Researcher: The target is a YbgA family protein from an Erysipelotrichaceae bacterium, possibly just one domain: MAIKEEALILSLEKKWAELKYEILEKDPAIYQKIRTLLKDKAHPDEDKFNTLILEALSQEDQAGRQLNALHHVWGYFKNIATQEEKAEFEHKLHLWDLHQIKLIELKQVLYTLALKYKVDYLLNSSYFKNQI

The starting design is an 89-residue minibinder: MSEEEERGRRFLRLFRRFIRLLQENGLISDEFARYARSDEFERFYSSADEEHREDLARQFLYYREKYKRLFNEDSPEFRERVRLALELV

Modelled complex:
């Protein structure tokens, strides 16, 4: 692999690591397209990557897609969280399903867990861009 | 055993060494490090689909870039870890 192509691949992989849960939330089909796109290490396509990102970010919110992304992120904690933390997530998820809390409030539960457990990979994700 | 499965298992062993280094430097929680070293995690990784294995490799690449000053980037072992991770993502 040439040094120039490797640098581009690593740059795209870093961007994808930071964007993927936001993209999964917006458009799971585009999420899969980007995974497939990035497998081509010999011919990285930054223009197509950026086009797919913009297309996904233009999608209207869909509760089912939001739920799927929430479960993916929760997966980081399900095997290390305390019973009390699991109960809190499940309770807030239930309240969100009933429209009693907003998504940002539910994401705050996950962000607090990422802070506690030092999941730096998640803390720098655009999925949490509105948390702090 | 397939070449993909062998690469995945070799990557898992190198990833666990990397997790230990992160824990020793206070960069991940003790809870996560303990889980990552467990037999339960190994069984999960061995049975996981391609996406979960990609995610683990992508996490390694993320931490490598962010904390590269803490590691000997020129060592053959480190370069092999990067190469294996790039093959998995």
């Amino acid at each position: 692999m040439a040094i120039k192509e490797e640098a581009l691949i690593l740059s795209l992989e870093k961007k994808w690591a930071e964007l993927k849960y936001e993209i999964l939330e917006k458009d799971p089909a585009i999420y899969q397209k980007i995974r497939t796109l990035l497998k081509d290490k010999a011919h990285p396509d930054e223009d197509k990557f950026n086009t797919l990102i913009l297309e996904a970010l233009s999608q209207e919110d869909q509760a089912g897609r939001q739920l799927n992304a929430l479960h993916h992120v929760w997966g980081y904690f399900k095997n290390i969280a305390t019973q009390e933390e699991k109960a809190e997530f499940e309770h807030k998820l239930h309240l969100w399903d009933l429209h009693q809390i907003k998504l940002i409030e539910l994401k705050q539960v996950l962000y607090t867990l990422a802070l506690k457990y030092k999941v730096d990979y998640l803390l720098n994700s655009s999925y949490f861009k509105n948390q702090i | 055993m397939s070449e993909e499965e062998e690469r995945g298992r070799r990557f898992l062993r190198l990833f666990r060494r990397f997790i230990r280094l992160l824990q020793e430097n206070g960069l991940i929680s003790d809870e996560f490090a303990r889980y990552a070293r467990s037999d339960e995690f190994e069984r999960f990784y061995s049975s996981a689909d391609e996406e979960h294995r990609e995610d683990l490799a992508r996490q390694f690449l993320y931490y490598r870039e962010k904390y590269k000053r803490l590691f000997n980037e020129d060592s053959p072992e480190f370069r092999e870890r990067v190469r294996l991770a790039l093959e998995l993502v």

Where does it sit?

Modeller: On a mostly helical surface. The binder's fourth helix runs past the target's charged Glu13, Lys20, Arg35, Lys39 and Asp120 and its aromatic Trp16, Tyr31, Tyr76 and Tyr121. Every structure and outcome here is computed, so these are predictions of binding rather than measurements.

Researcher: What does Val89Ala do at the binder's tail?

Modeller: It ties in silico with the parent sequence, meaning the best design so far. Valine rests against the target's Glu13. Alanine gives that up but makes a backbone hydrogen bond to the target's Lys39, possibly an even trade.

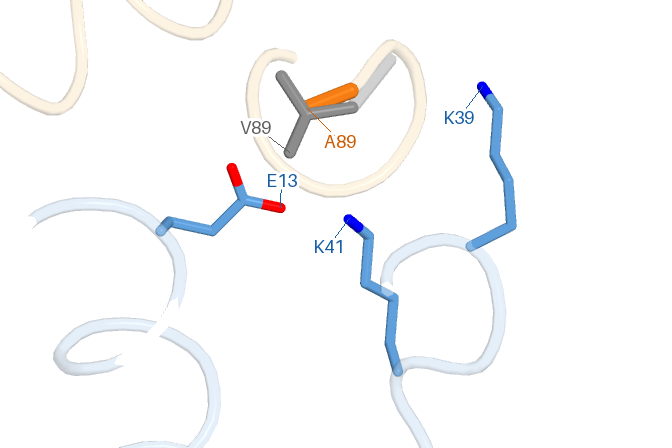
Val89Ala near the target's Glu13, Lys39 and Lys41, with the old side chain gray, the new one orange and target residues blue. These views use one predicted model apiece and draw its polar contacts as dashes; the text follows the consensus of the predictions, so the two can differ.

Researcher: And Leu27Glu, in a loop?

Modeller: Again level, so the parent sequence stays. Both side chains only graze the target's Lys118, and the added charge finds no salt bridge.

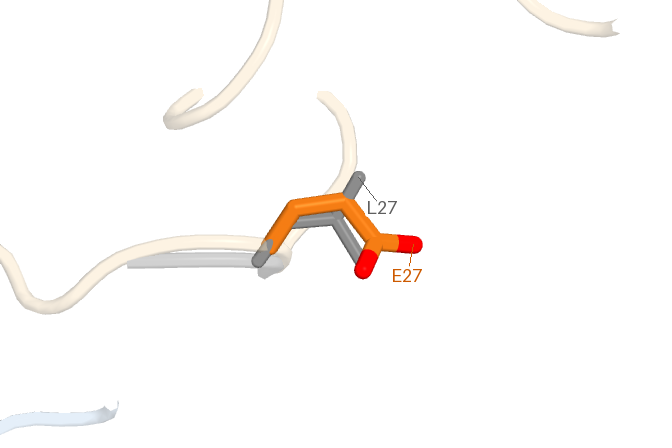
Leu27Glu, with no target residue near enough to draw.

Researcher: How about Lys66Tyr/Leu86Ser, in the fourth and fifth helices?

Modeller: That mutant underperforms badly in silico, with no reliable docking. The swaps remove lysine's salt bridge to the target's Asp120 and leucine's greasy contact with the target's Leu10. Either loss could matter.

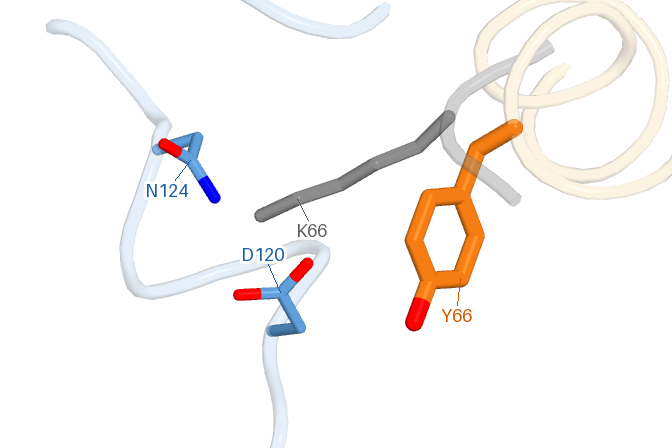
Lys66Tyr, overlaid on the parent sequence's pose, by the target's Asp120 and Asn124.

Researcher: What about the loop swap Ile28Gln?

Modeller: It underperforms by a wide margin, and its placement is uncertain. Isoleucine hardly reaches the target's Lys118, so contacts don't explain this. Perhaps its hydrophobic side chain supports the binder's own fold.

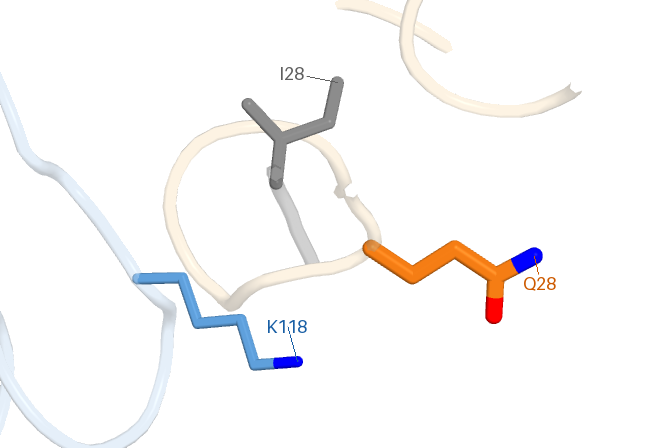
Ile28Gln, overlaid on the parent sequence's pose, by the target's Lys118.

Researcher: And Leu88Ile, in the fifth helix?

Modeller: It outperforms in silico and becomes the parent sequence. Leucine merely brushes the target's Lys39, whereas isoleucine hydrogen-bonds to it through the backbone. Branching nearer the main chain may reposition the tail. Meanwhile, binder Tyr62 stops packing against the target's Asn124.

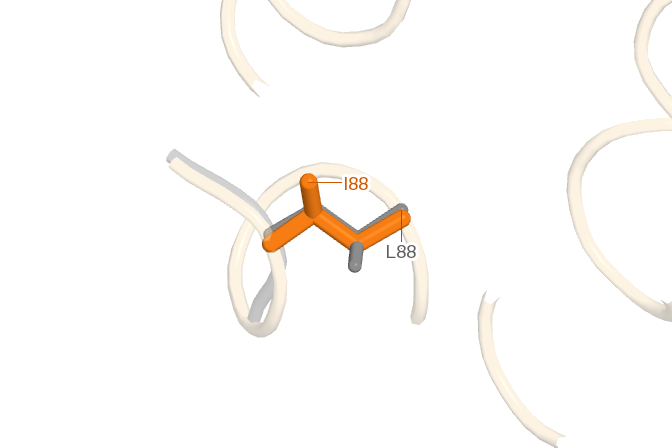
Leu88Ile, with no target residue within drawing range.

Researcher: What comes of Arg58Trp/Ile88Asp?

Modeller: The pair heavily underperforms, leaving no trustworthy pose. Arg58, in the fourth helix, pairs with the target's Glu13 and lies against its Trp16 and Ala17. Tryptophan cannot supply that charge, and aspartate puts an acid in place of the hydrophobic Ile88. Their effects can't be separated.

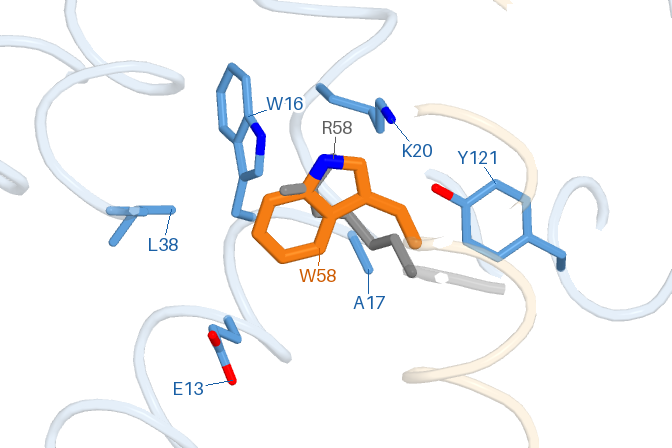
Arg58Trp among the target's Glu13, Trp16, Ala17, Lys20, Leu38 and Tyr121.

Researcher: And Glu54Met/Val89Ile?

Modeller: This mutant also underperforms severely, without a dependable docking. Glu54, in the fourth helix, bridges the target's Arg35 and Lys39, which neutral methionine cannot do. That is a plausible cause, though isoleucine also adds bulk where Val89 meets the target's Glu13 and Lys39.

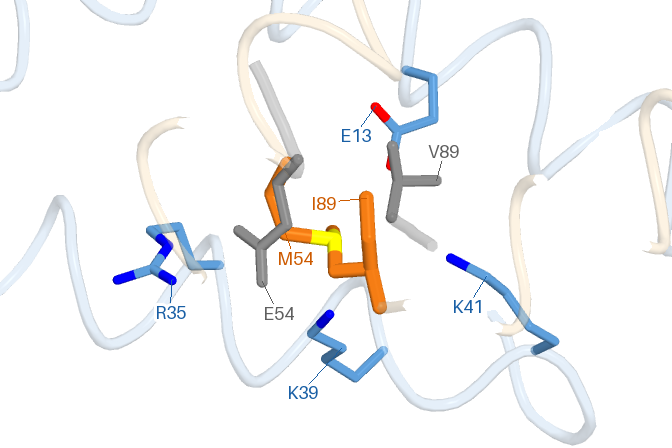
Glu54Met/Val89Ile, overlaid on the parent sequence's pose, near the target's Glu13, Arg35, Lys39 and Lys41.

Researcher: How does Asp55Trp/Glu65Tyr fare, both in the fourth helix?

Modeller: It underperforms sharply in silico, and no convincing complex emerges. Asp55 has a salt bridge to the target's Lys20 and a hydrogen bond to its Tyr76, while Glu65 lies against the target's Lys14. Large neutral rings probably suit these lysine-lined spots less well than acids.

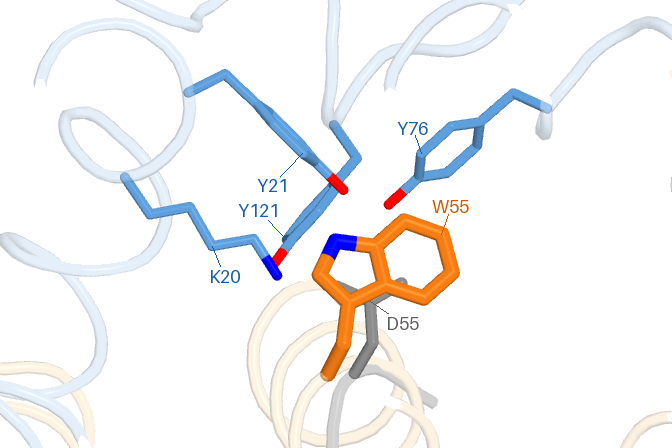
Asp55Trp, overlaid on the parent sequence's pose, among the target's Lys20, Tyr21, Tyr76 and Tyr121.

Researcher: What does Ile88Val do?

Modeller: It underperforms, so isoleucine stays. Valine keeps the backbone hydrogen bond to the target's Lys39, and binder Asp55 even gains one to the target's Tyr21. The contacts leave the decline unexplained, and suggest that the Lys39 bond alone isn't isoleucine's advantage.

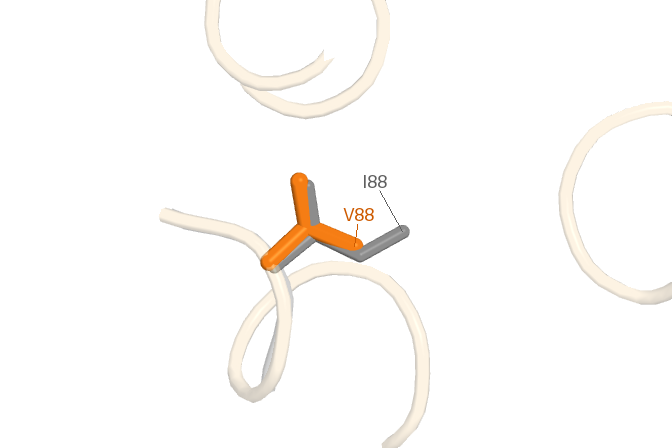
Ile88Val, with no target residue close enough to show.

Researcher: And Glu51Val/Tyr67Gln, toward opposite ends of the fourth helix?

Modeller: Together they underperform by a long way. Glu51 hydrogen-bonds to the target's Tyr31 and pairs with its Arg35, but valine scarcely reaches either. Glutamine loses Tyr67's hydrogen bond to the target's Asp120. Both ends of the helix thus give up polar anchors.

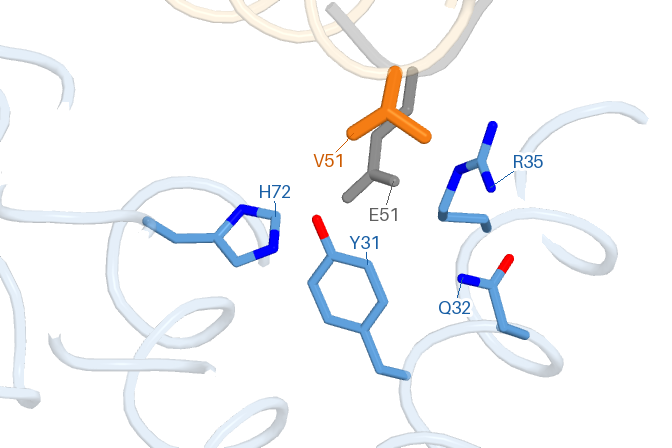
Glu51Val beside the target's Tyr31, Gln32, Arg35 and His72.

Researcher: What about Tyr62Phe/Leu86Val?

Modeller: This mutant outperforms in silico, and both swaps carry forward. Without the hydroxyl, position 62 loses hydrogen bonds to the target's Asp120 and Asn124, yet the ring packs against both and against Tyr121. Valine withdraws from the target's Glu6 and only skims its Leu10. Elsewhere, binder Asp55 gains a hydrogen bond to the target's Tyr121, and binder Gln59 loses one to Tyr76. Ring packing may matter more than the hydroxyl, but neither swap is tested alone.

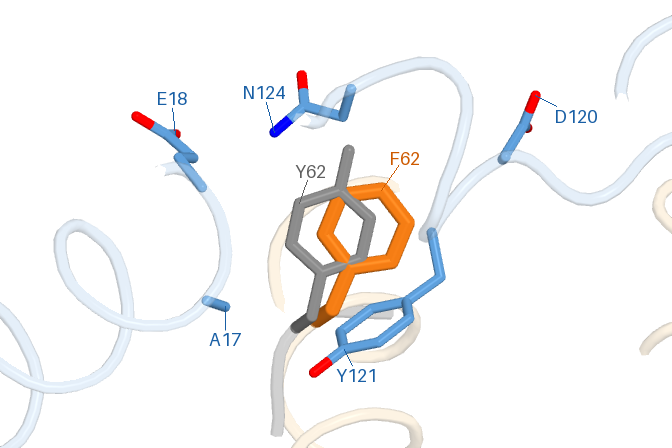
Tyr62Phe among the target's Ala17, Glu18, Asp120, Tyr121 and Asn124.

Researcher: And Glu24Asp/Gln59Phe, in the first and fourth helices?

Modeller: It outperforms, giving a new parent sequence. Neither acid at 24 holds a lasting target contact. Phenylalanine, like glutamine, sits against the target's Tyr76 and Tyr121, but offers those rings an aromatic partner. That seems the likelier source of the gain, though it isn't isolated. Binder Tyr63 also gains a hydrogen bond to the target's Asp120 backbone, while binder Asp55 loses its bonds to both tyrosines.

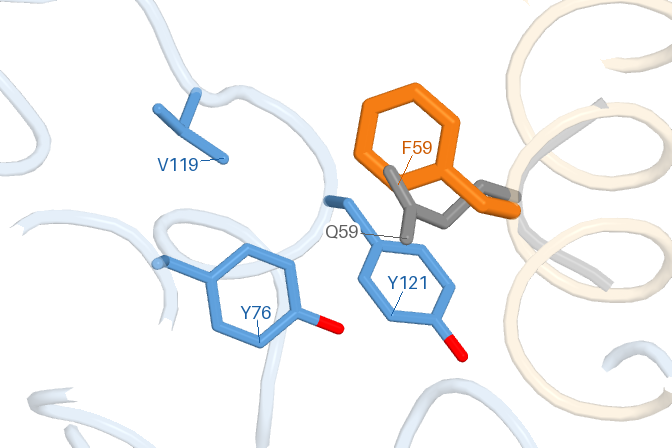
Gln59Phe beside the target's Tyr76, Val119 and Tyr121.

Researcher: How does Glu31Asp/Glu51Pro compare?

Modeller: It greatly underperforms in silico. Aspartate, in the second helix, keeps glutamate's contact with the target's Tyr117. Proline still touches the target's Arg35 but loses the salt bridge and the hydrogen bond to Tyr31. Binder Phe59 also slips off the target's Tyr76. Proline is the stronger suspect, since it removes the charge and may distort the helix.

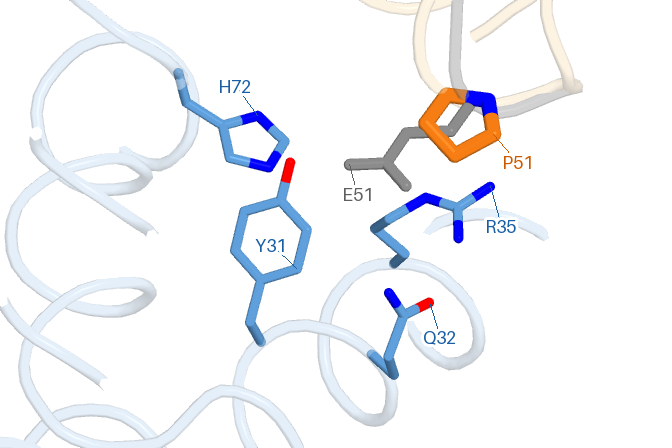
Glu51Pro beside the target's Tyr31, Gln32, Arg35 and His72.

Researcher: And Glu31Ala/Glu42Ala?

Modeller: The mutant underperforms. Alanine at 31 still touches the target's Tyr117, and position 42, in the third helix, has no persistent target contact either way. The contacts offer no clear reason, although shedding two acids might weaken attraction to a site rich in lysines.

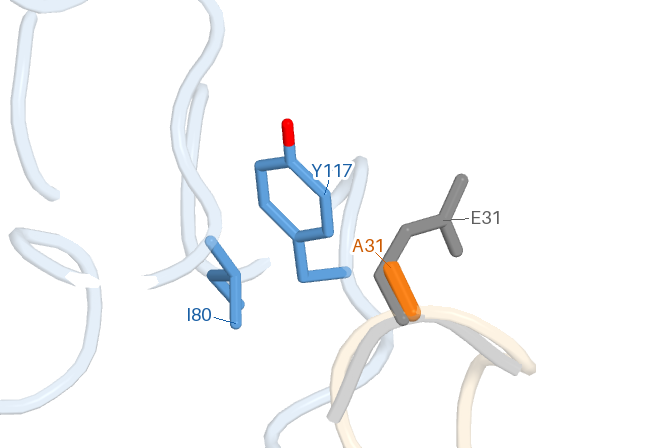
Glu31Ala near the target's Ile80 and Tyr117.

Researcher: What about Glu31Ala/Glu51Asp?

Modeller: It underperforms too, though less than the mutants with valine or proline at 51. Ala31 again touches the target's Tyr117, and aspartate preserves glutamate's bonds to the target's Tyr31 and Arg35, consistent with an acid being useful there. However, binder Tyr63 loses its hold on the target's Tyr121. Both Glu31Ala mutants fall behind, so aspartate may not be the cause.

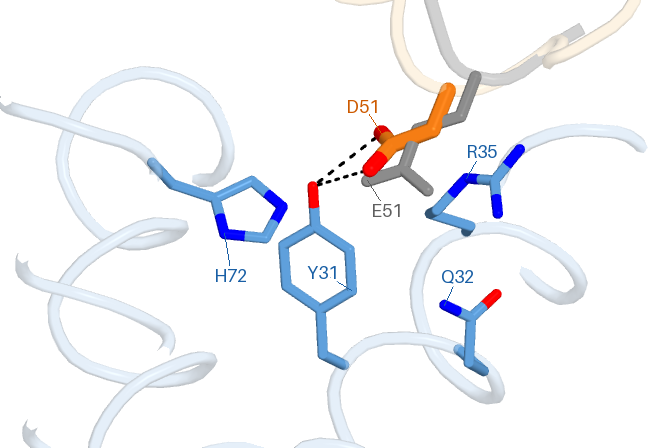
Glu51Asp beside the target's Tyr31, Gln32, Arg35 and His72.

Researcher: And Glu50Pro/Lys66Phe, both in the fourth helix?

Modeller: In silico it underperforms drastically, with no credible pose. Proline removes Glu50's salt bridge to the target's Lys39 and may disturb the helix. Lys66 by now only grazes the target's Asp120 and Asn124. Both mutants with a ring at 66 fare poorly, but each carries another swap.

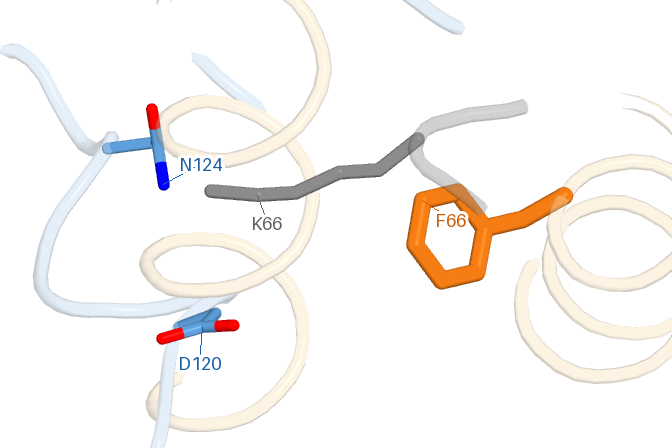
Lys66Phe, overlaid on the parent sequence's pose, by the target's Asp120 and Asn124.

Researcher: Which design comes out best?

Modeller: The one carrying Glu24Asp/Gln59Phe/Tyr62Phe/Leu86Val/Leu88Ile. It far outperforms the starting design in silico, with a confidently predicted interface: MSEEEERGRRFLRLFRRFIRLLQDNGLISDEFARYARSDEFERFYSSADEEHREDLARFFLFYREKYKRLFNEDSPEFRERVRLAVEIV

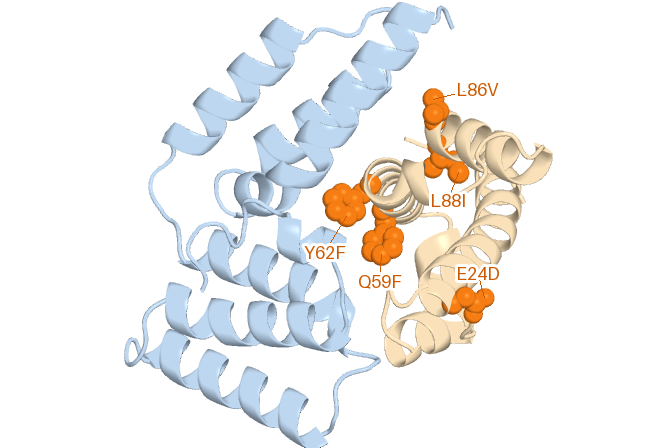
The final complex, with the target pale blue, the binder pale orange and side chains changed from the start as orange spheres.

Researcher: So what does this target want from a binder?

Modeller: The predictions favor a helix with a charged stretch followed by an aromatic one. Binder acids at 50, 51, 54 and 55 meet the target's Arg35, Lys39 and Lys20, and binder Arg58 pairs with its Glu13. Phenylalanines at 59 and 62 then flank the target's Tyr121, while binder Tyr63 and Tyr67 hydrogen-bond to its Asp120. Outside that helix, the predictions favor isoleucine at binder positions 28 and 88 and, more tentatively, Glu31 against the target's Tyr117.

They disfavor replacing the salt-bridging residues with hydrophobic side chains or proline, putting glutamine at 28, and possibly placing rings at 66. Aromatic swaps appear to suit the target's tyrosine patch rather than its charged spots. Most of this rests on paired swaps, so the role of any one position remains an inference.